# Side-chain swaps in a minibinder for a Rhizobium RpiR-type protein

The starting design is a 69-residue helical minibinder that rests its third and fourth helices against an HTH rpiR-type domain-containing protein from Rhizobium. All structures and binding changes described here are computed, and none has been confirmed by measurement.

Target sequence, possibly one domain of the protein: MIDISARRTAPHNYHHLNQLIASGQLDFPDQLRQVARFALANPEIVAFESSKTLATLCGVSPTSVSRFVRHVGFKDFREMKVLFQSRLREMAGPEAFSLAL

Starting binder: SLLAEAERAGSDPAKVKAVVEKLREILKNSDDEDYKEKLEGMENFGYSTPADAAIVNKQAISLIRAINQ

Co-folded model of the target and the binder:
């Protein structure tokens, strides 16, 4: 076993992921950066579409999406989806209720 | 049509539930794993509040349109 580094722990939420990217603690080769930028800009796509659909929309291979998921520290694409689903609820929170008045 | 029903459902949890159940029946024997995965995600997300129902119903409309294509 050549690489004894601990596997990267998944981000706690959308903001932690964004912070890791913004600070440079989490960086990507070009194709994976395309996935990162698209995912952060389109949380609804990640939350509800397949990894195959995400790959198509990003213009990358399905393998590149799988590599992105592991690179970030998620166990699988489903764990990533849950994180982005939480983001959607956050976006719909107090602002959504204020419009109901 | 189911699309018209979904457009009328808006953020109403009971109406969105009815739409999702009809989508489940449509996809029950489908071989399209992408559509099934999206439906599973909508069900796991939940739609018991108006805010959640609105989010899920937007996805339901998108899914119905994709199936009809």
């Amino acid at each position: 076993m050549i690489d004894i580094s601990a596997r990267r722990t998944a981000p706690h939420n959308y903001h932690h992921l964004n912070q890791l990217i913004a600070s440079g603690q989490l960086d990507f080769p070009d194709q994976l950066r395309q996935v990162a930028r698209f995912a952060l800009a389109n949380p609804e796509i990640v939350a509800f579409e397949s990894s195959k659909t995400l790959a198509t929309l990003c213009g990358v291979s399905p393998t590149s999406v799988s590599r992105f998921v592991r690179h970030v520290g998620f166990k699988d694409f489903r764990e990533m989806k849950v994180l982005f689903q939480s983001r959607l609820r956050e976006m719909a929170g107090p602002e959504a209720f204020s419009l109901a008045l | 049509s189911l699309l018209a029903e979904a457009e009328r459902a808006g953020s109403d949890p009971a109406k969105v539930k009815a739409v999702v159940e009809k989508l489940r029946e449509i996809l029950k024997n489908s071989d399209d794993e992408d559509y099934k995965e999206k439906l599973e995600g909508m069900e796991n997300f939940g739609y018991s509040t108006p805010a959640d129902a609105a989010i899920v119903n937007k996805q339901a409309i998108s899914l119905i349109r994709a199936i009809n294509q």

Binder residues K38, M42 and F45 on helix 3, with I55 and Q59 on helix 4, gather around target F48. F45 also lies against target Q85 and R89, with a backbone hydrogen bond to the latter, and I55 reaches target L88. Salt bridges join binder K38 to target E49 and binder D52 to target R89. The target's loop residue S50 hydrogen-bonds with binder D34 and touches binder E37.

Each mutant is made from, and compared with, the best design so far, called the parent. Swaps always refer to binder residues.

## D34Y and G41N

What is the effect of D34Y with G41N on binding?

Prediction: Negative. On helix 3, Y34 gives up the hydrogen bond to target S50 and instead contacts and hydrogen-bonds to target E49. Where G41 only grazes target F48, N41 rests against it and bonds to its backbone. The binder shifts, perhaps to accommodate the larger side chains, though neither swap can be blamed alone.

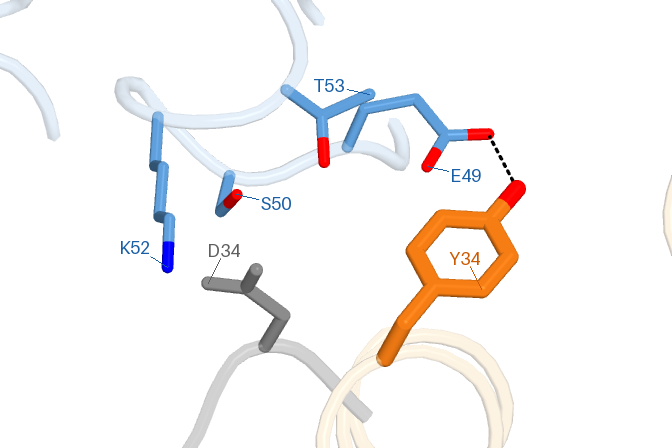
D34Y, with the old side chain in gray, the new one in orange, and target E49, S50, K52 and T53 in blue. Here and below, any dashes link polar atoms that lie close in one sampled model; the discussion ignores those that don't recur across predictions.

## K38R

Could K38R weaken the interaction with the target?

Prediction: Yes, it likely weakens it greatly. The parent's lysine lies along target F48 and E49 and pairs its charge with E49. Arginine keeps that charge, yet the mutant has no reliable bound arrangement. Its broader, flat tip may fit poorly here.

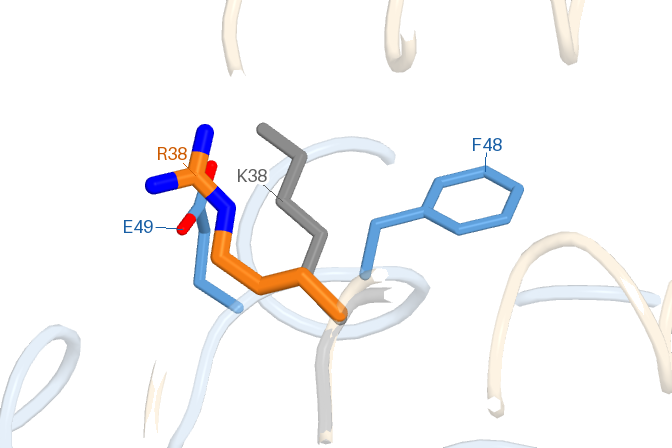
K38R laid onto the parent's pose, beside target F48 and E49.

## M42Q

Which better describes the M42Q mutant: a stronger binder than the parent, or a weaker one?

Prediction: A much weaker one. M42 offers target F48 a flexible, nonpolar surface, and with glutamine the binder cannot be placed with confidence. The two side chains are similar in size, so the likely problem is a polar amide against the aromatic ring.

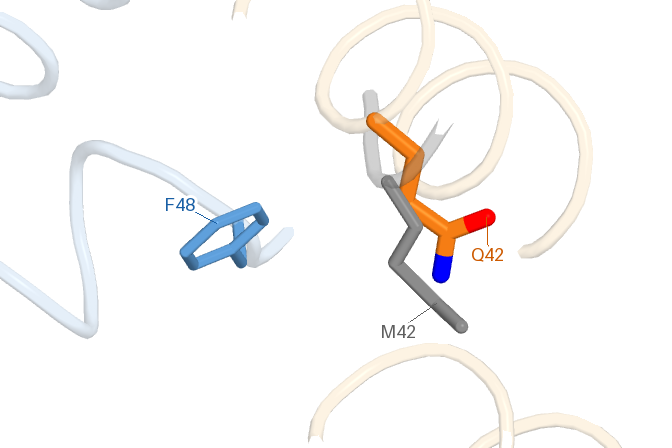
M42Q with target F48.

## D34Y and E37D

Would the mutant carrying D34Y and E37D be a stronger or a weaker candidate for binding?

Prediction: Far weaker, it seems. Both original residues meet target S50, and no dependable pose emerges once they are replaced. A bulky ring at 34 and a shorter reach at 37 may together loosen the hold on this loop.

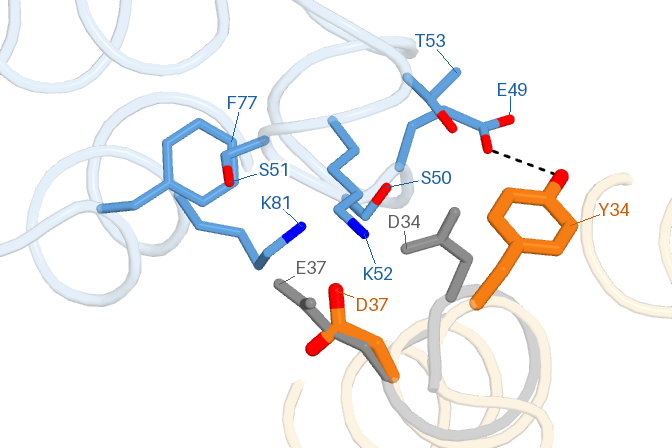
D34Y and E37D with target E49 through T53, F77 and K81.

## Q59N

What happens to binding if we go with Q59N?

Prediction: It gets weaker. The helix 4 amide becomes one carbon shorter but still touches target F48. Elsewhere, binder G41 gains a backbone hydrogen bond to target Q85, and binder D52 loses its salt bridge to target R89. The interface may resettle around the shorter side chain, but the contacts do not single out a cause.

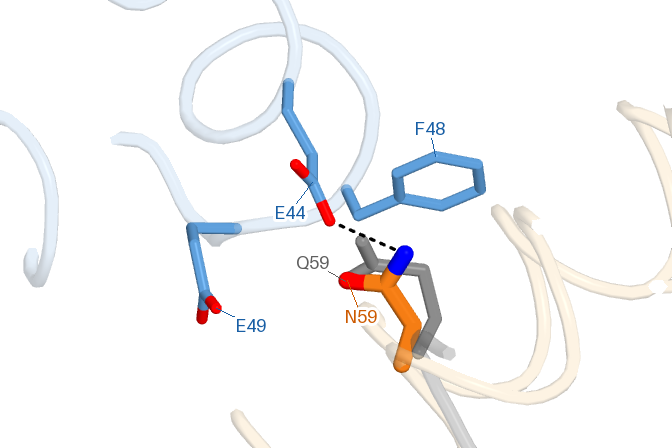
Q59N with target E44, F48 and E49.

## E37D and K38A

What is the effect of E37D with K38A on binding, in brief?

Prediction: Strongly negative. The parent's contacts from E37 to target S50, and from K38 to target F48 and E49, give way to an uncertain placement. Alanine has neither lysine's charge nor its long stem, a plausible cause, although E37D may contribute.

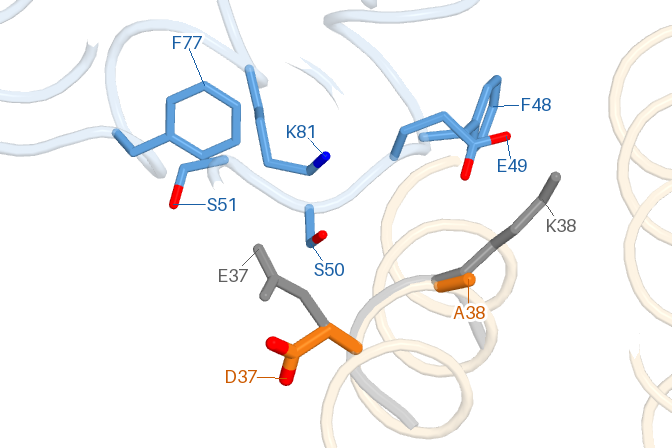
K38A and E37D laid onto the parent's pose, with target F48, E49, S50 and K81 among the residues drawn.

## K38D and D52L

Could K38D with D52L weaken the interaction?

Prediction: Yes, probably by a lot, and no convincing complex forms. The swaps remove the binder's side of the salt bridges to target E49 and R89, and D38 would put a negative charge near E49. The pair cannot tell us what either swap does alone.

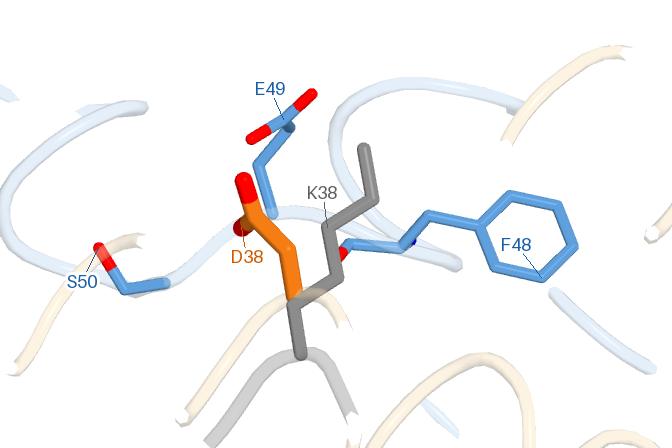
K38D with target F48, E49 and S50.

## D34F

Is the D34F mutant better described as a stronger binder than the parent, or a weaker one?

Prediction: A far weaker one, with no well-defined position on the target. Phenylalanine's ring cannot replace aspartate's hydrogen bond to target S50, and a large nonpolar group probably suits this polar patch badly.

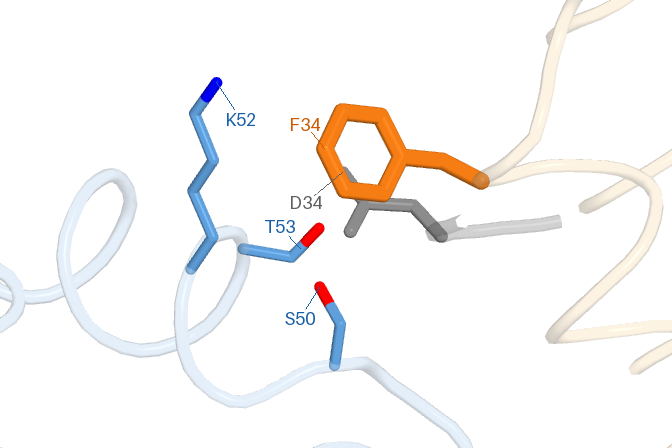
D34F with target S50, K52 and T53.

## K38E

Would K38E make a stronger or a weaker candidate?

Prediction: Much weaker, it seems, and the binding geometry becomes uncertain. Glutamate retains some of the stem that lysine lays against target F48, but reverses the charge. Attraction to target E49 presumably turns into repulsion.

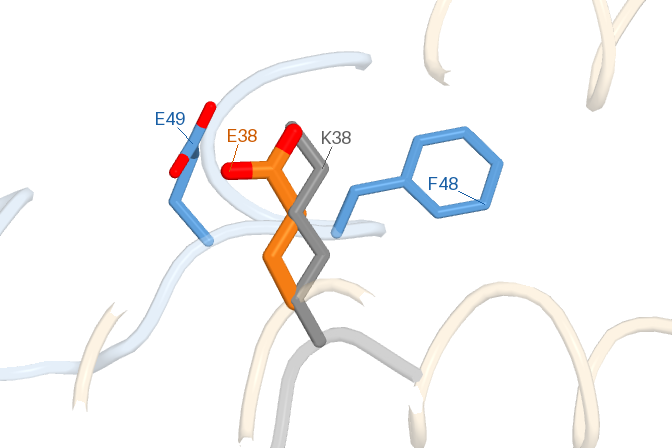
K38E with target F48 and E49.

## D34F and F45I

What happens to binding with D34F and F45I together?

Prediction: It gets much weaker. F34 loses the bond to target S50 and only brushes E49. I45 still meets target F48, Q85 and R89, but without the backbone hydrogen bond to R89. Binder K38 and M42 also stop packing against target E49 and F48, respectively.

New salt bridges link binder E37 to target K81 and binder K58 to target E44, while binder N44 hydrogen-bonds to target Q85. These apparently cannot make up for the losses. Since D34F is already predicted to be very damaging alone, the share due to F45I is unclear.

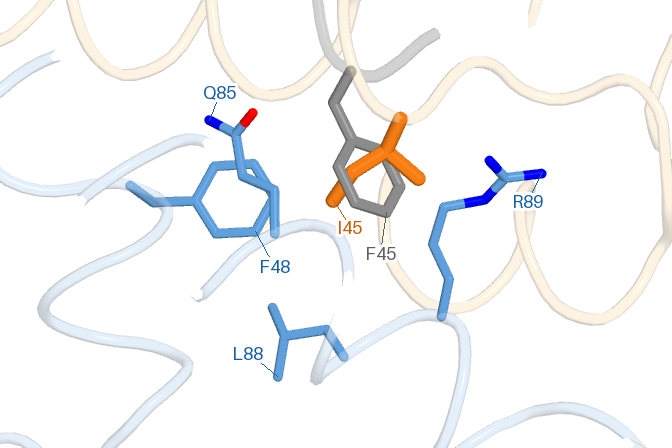
F45I with target F48, Q85, L88 and R89.

## K38M

Briefly, what is the effect of K38M on binding?

Prediction: Strongly negative, with no trustworthy pose. Methionine resembles lysine's stem and could in principle cover target F48, but it cannot form the salt bridge to target E49. This suggests that a nonpolar stem is not enough at 38.

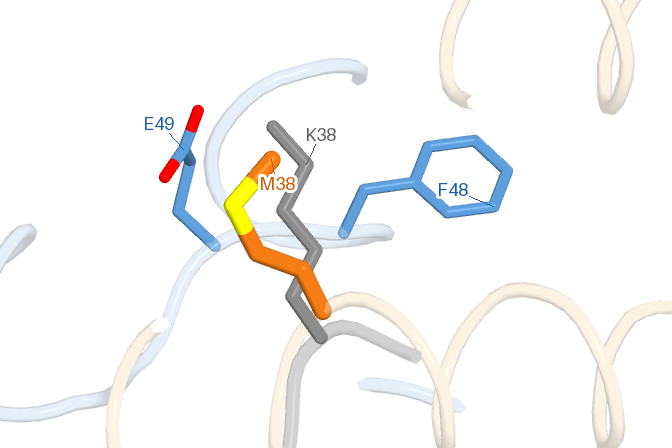
K38M with target F48 and E49.

## D34Q and E37K

Could D34Q with E37K weaken the interaction?

Prediction: Unlikely; it should stay similar, and the parent is retained. Q34 preserves the hydrogen bond to target S50. K37 loses glutamate's contact with S50 and finds no lasting partner, while binder I55 picks up target R89. Position 34 may therefore need hydrogen bonding more than charge, and the contact at 37 looks dispensable in this pairing.

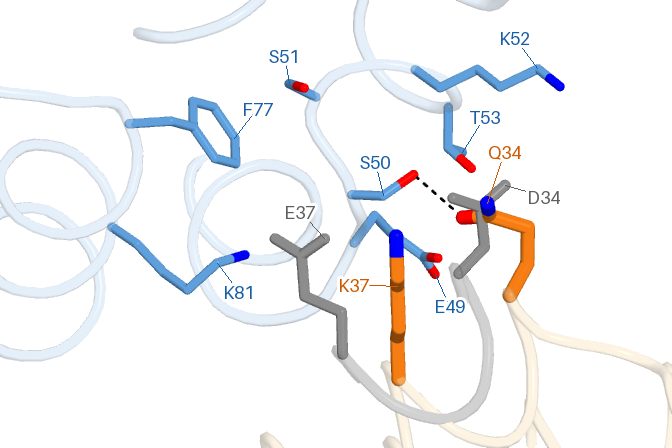
D34Q and E37K with target E49 through T53, F77 and K81.

## D34V

Which better describes the D34V mutant: stronger than the parent, or weaker?

Prediction: Weaker. Valine only skims target S50 and T53, and the hydrogen bond is gone. Binder I55 again gains target R89, so the contrast with the glutamine mutant points toward the value of a polar group at 34.

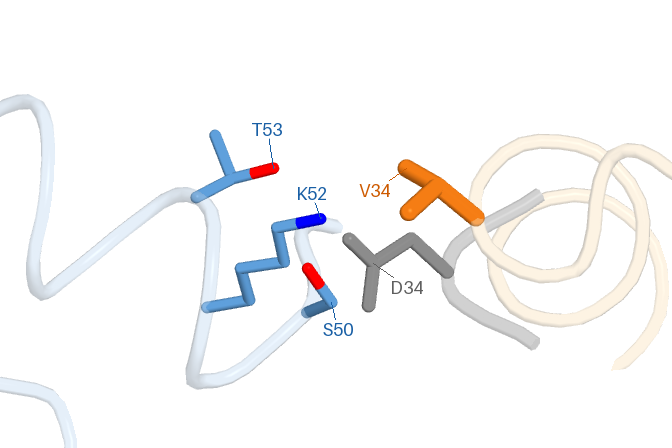
D34V with target S50, K52 and T53.

## E5A and G41S

Would E5A with G41S give a stronger or a weaker candidate?

Prediction: Stronger, it seems, and both swaps pass into the new parent. Where glycine hardly reaches target F48, S41 sits against the ring and hydrogen-bonds to target K81. Serine may be just large enough to fill a gap while offering a hydroxyl to the lysine. Position 5, on helix 1, has no persistent target contact before or after. G41S is thus the likelier contributor, but it is not tested alone.

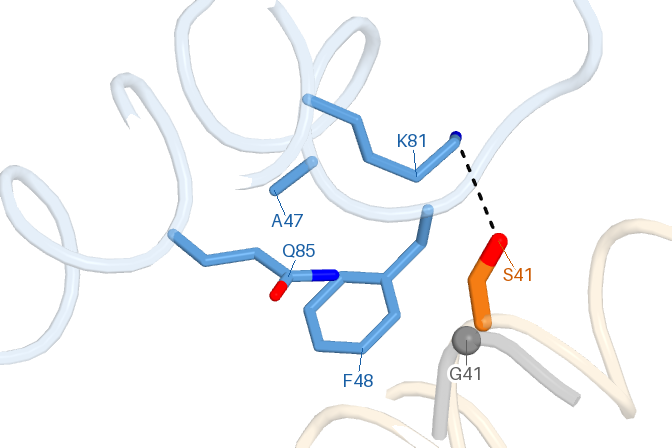
G41S with target A47, F48, K81 and Q85.

## D52L

What happens to binding if we go with D52L?

Prediction: It improves, and this mutant becomes the parent. On helix 4, the salt bridge to target R89 gives way to leucine packing against the same residue. Backbone hydrogen bonds appear from binder S41 to target Q85 and from binder N44 to target R89, and binder F45 takes over from I55 in touching target L88.

Arginine has a hydrocarbon stem as well as a charge, and covering it may be worth more than an ion pair that competes with water. In hindsight, K38D probably drove the earlier predicted loss with D52L, although that mutant had a different parent.

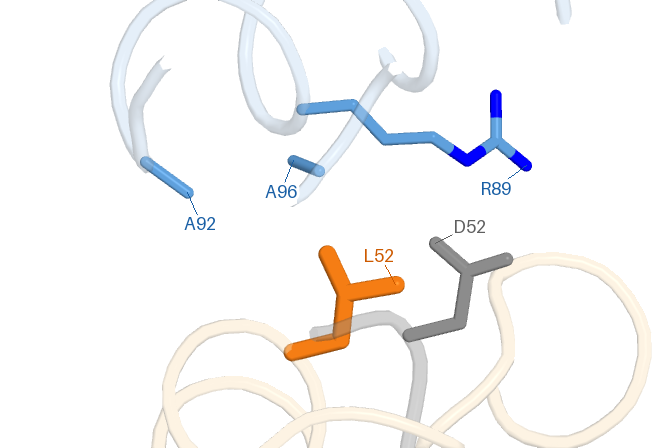
D52L with target R89, A92 and A96.

## K38R and F45Y

What is the effect of K38R with F45Y?

Prediction: Negative, so neither swap is kept. R38 maintains the salt bridge to target E49 but loses lysine's packing against it. Y45 keeps the contacts with target F48, Q85, L88 and R89, including the backbone hydrogen bond. The earlier K38R result makes arginine the main suspect, though a cost from tyrosine's hydroxyl cannot be excluded.

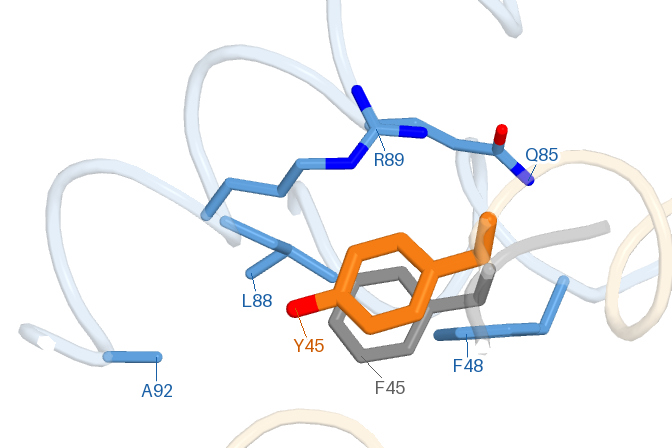
F45Y with target F48, Q85, L88, R89 and A92.

## D12S and D32N

Could D12S with D32N weaken the interaction?

Prediction: Unlikely; it should stay about the same, and the parent stands. Both positions lie in binder loops and make no sustained target contact in either form, which probably explains why removing their charges matters little.

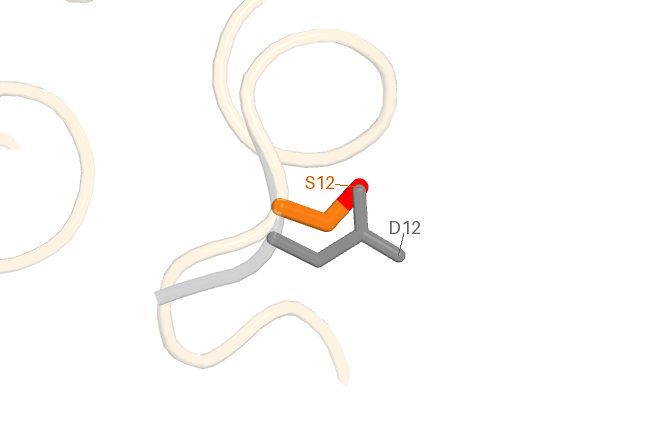
D12S, with no target residue close enough to be drawn.

## The final design and what the target wants

The best design carries E5A, G41S and D52L. It is predicted to bind far better than the start, with a confidently modelled interface.

Final binder: SLLAAAERAGSDPAKVKAVVEKLREILKNSDDEDYKEKLESMENFGYSTPALAAIVNKQAISLIRAINQ

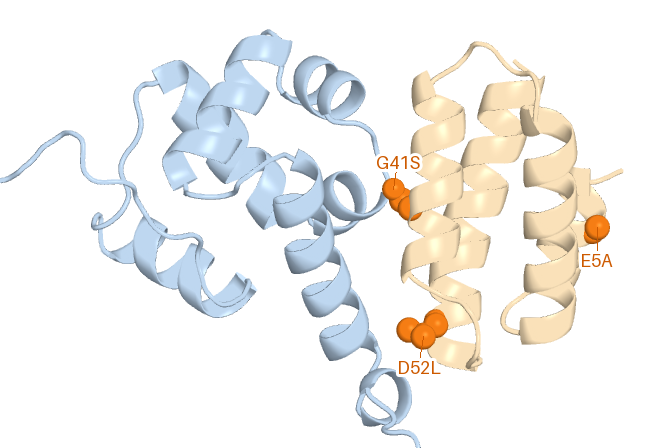
The whole final complex, with the target in pale blue, the binder in pale orange, and the side chains that differ from the start as orange spheres.

The predictions favor a binder that surrounds target F48, here with S41, M42, F45, I55 and Q59. They prefer nonpolar methionine to glutamine at 42, and glutamine's reach to asparagine's at 59. A small hydroxyl side chain at 41 appears to suit target F48 and K81. Phenylalanine remains the best-supported choice at 45, though its replacements come only in paired swaps. Against target R89, leucine at binder position 52 is favored over aspartate.

At the target's loop, the predictions favor lysine at binder position 38 for E49, and a hydrogen-bonding side chain at binder position 34, aspartate or apparently glutamine, for S50. They disfavor aromatic or nonpolar residues at 34 and every tested mutant that replaces K38, even with arginine. Binder position 37 seems more tolerant, although both mutants with aspartate there fare badly alongside their other swaps.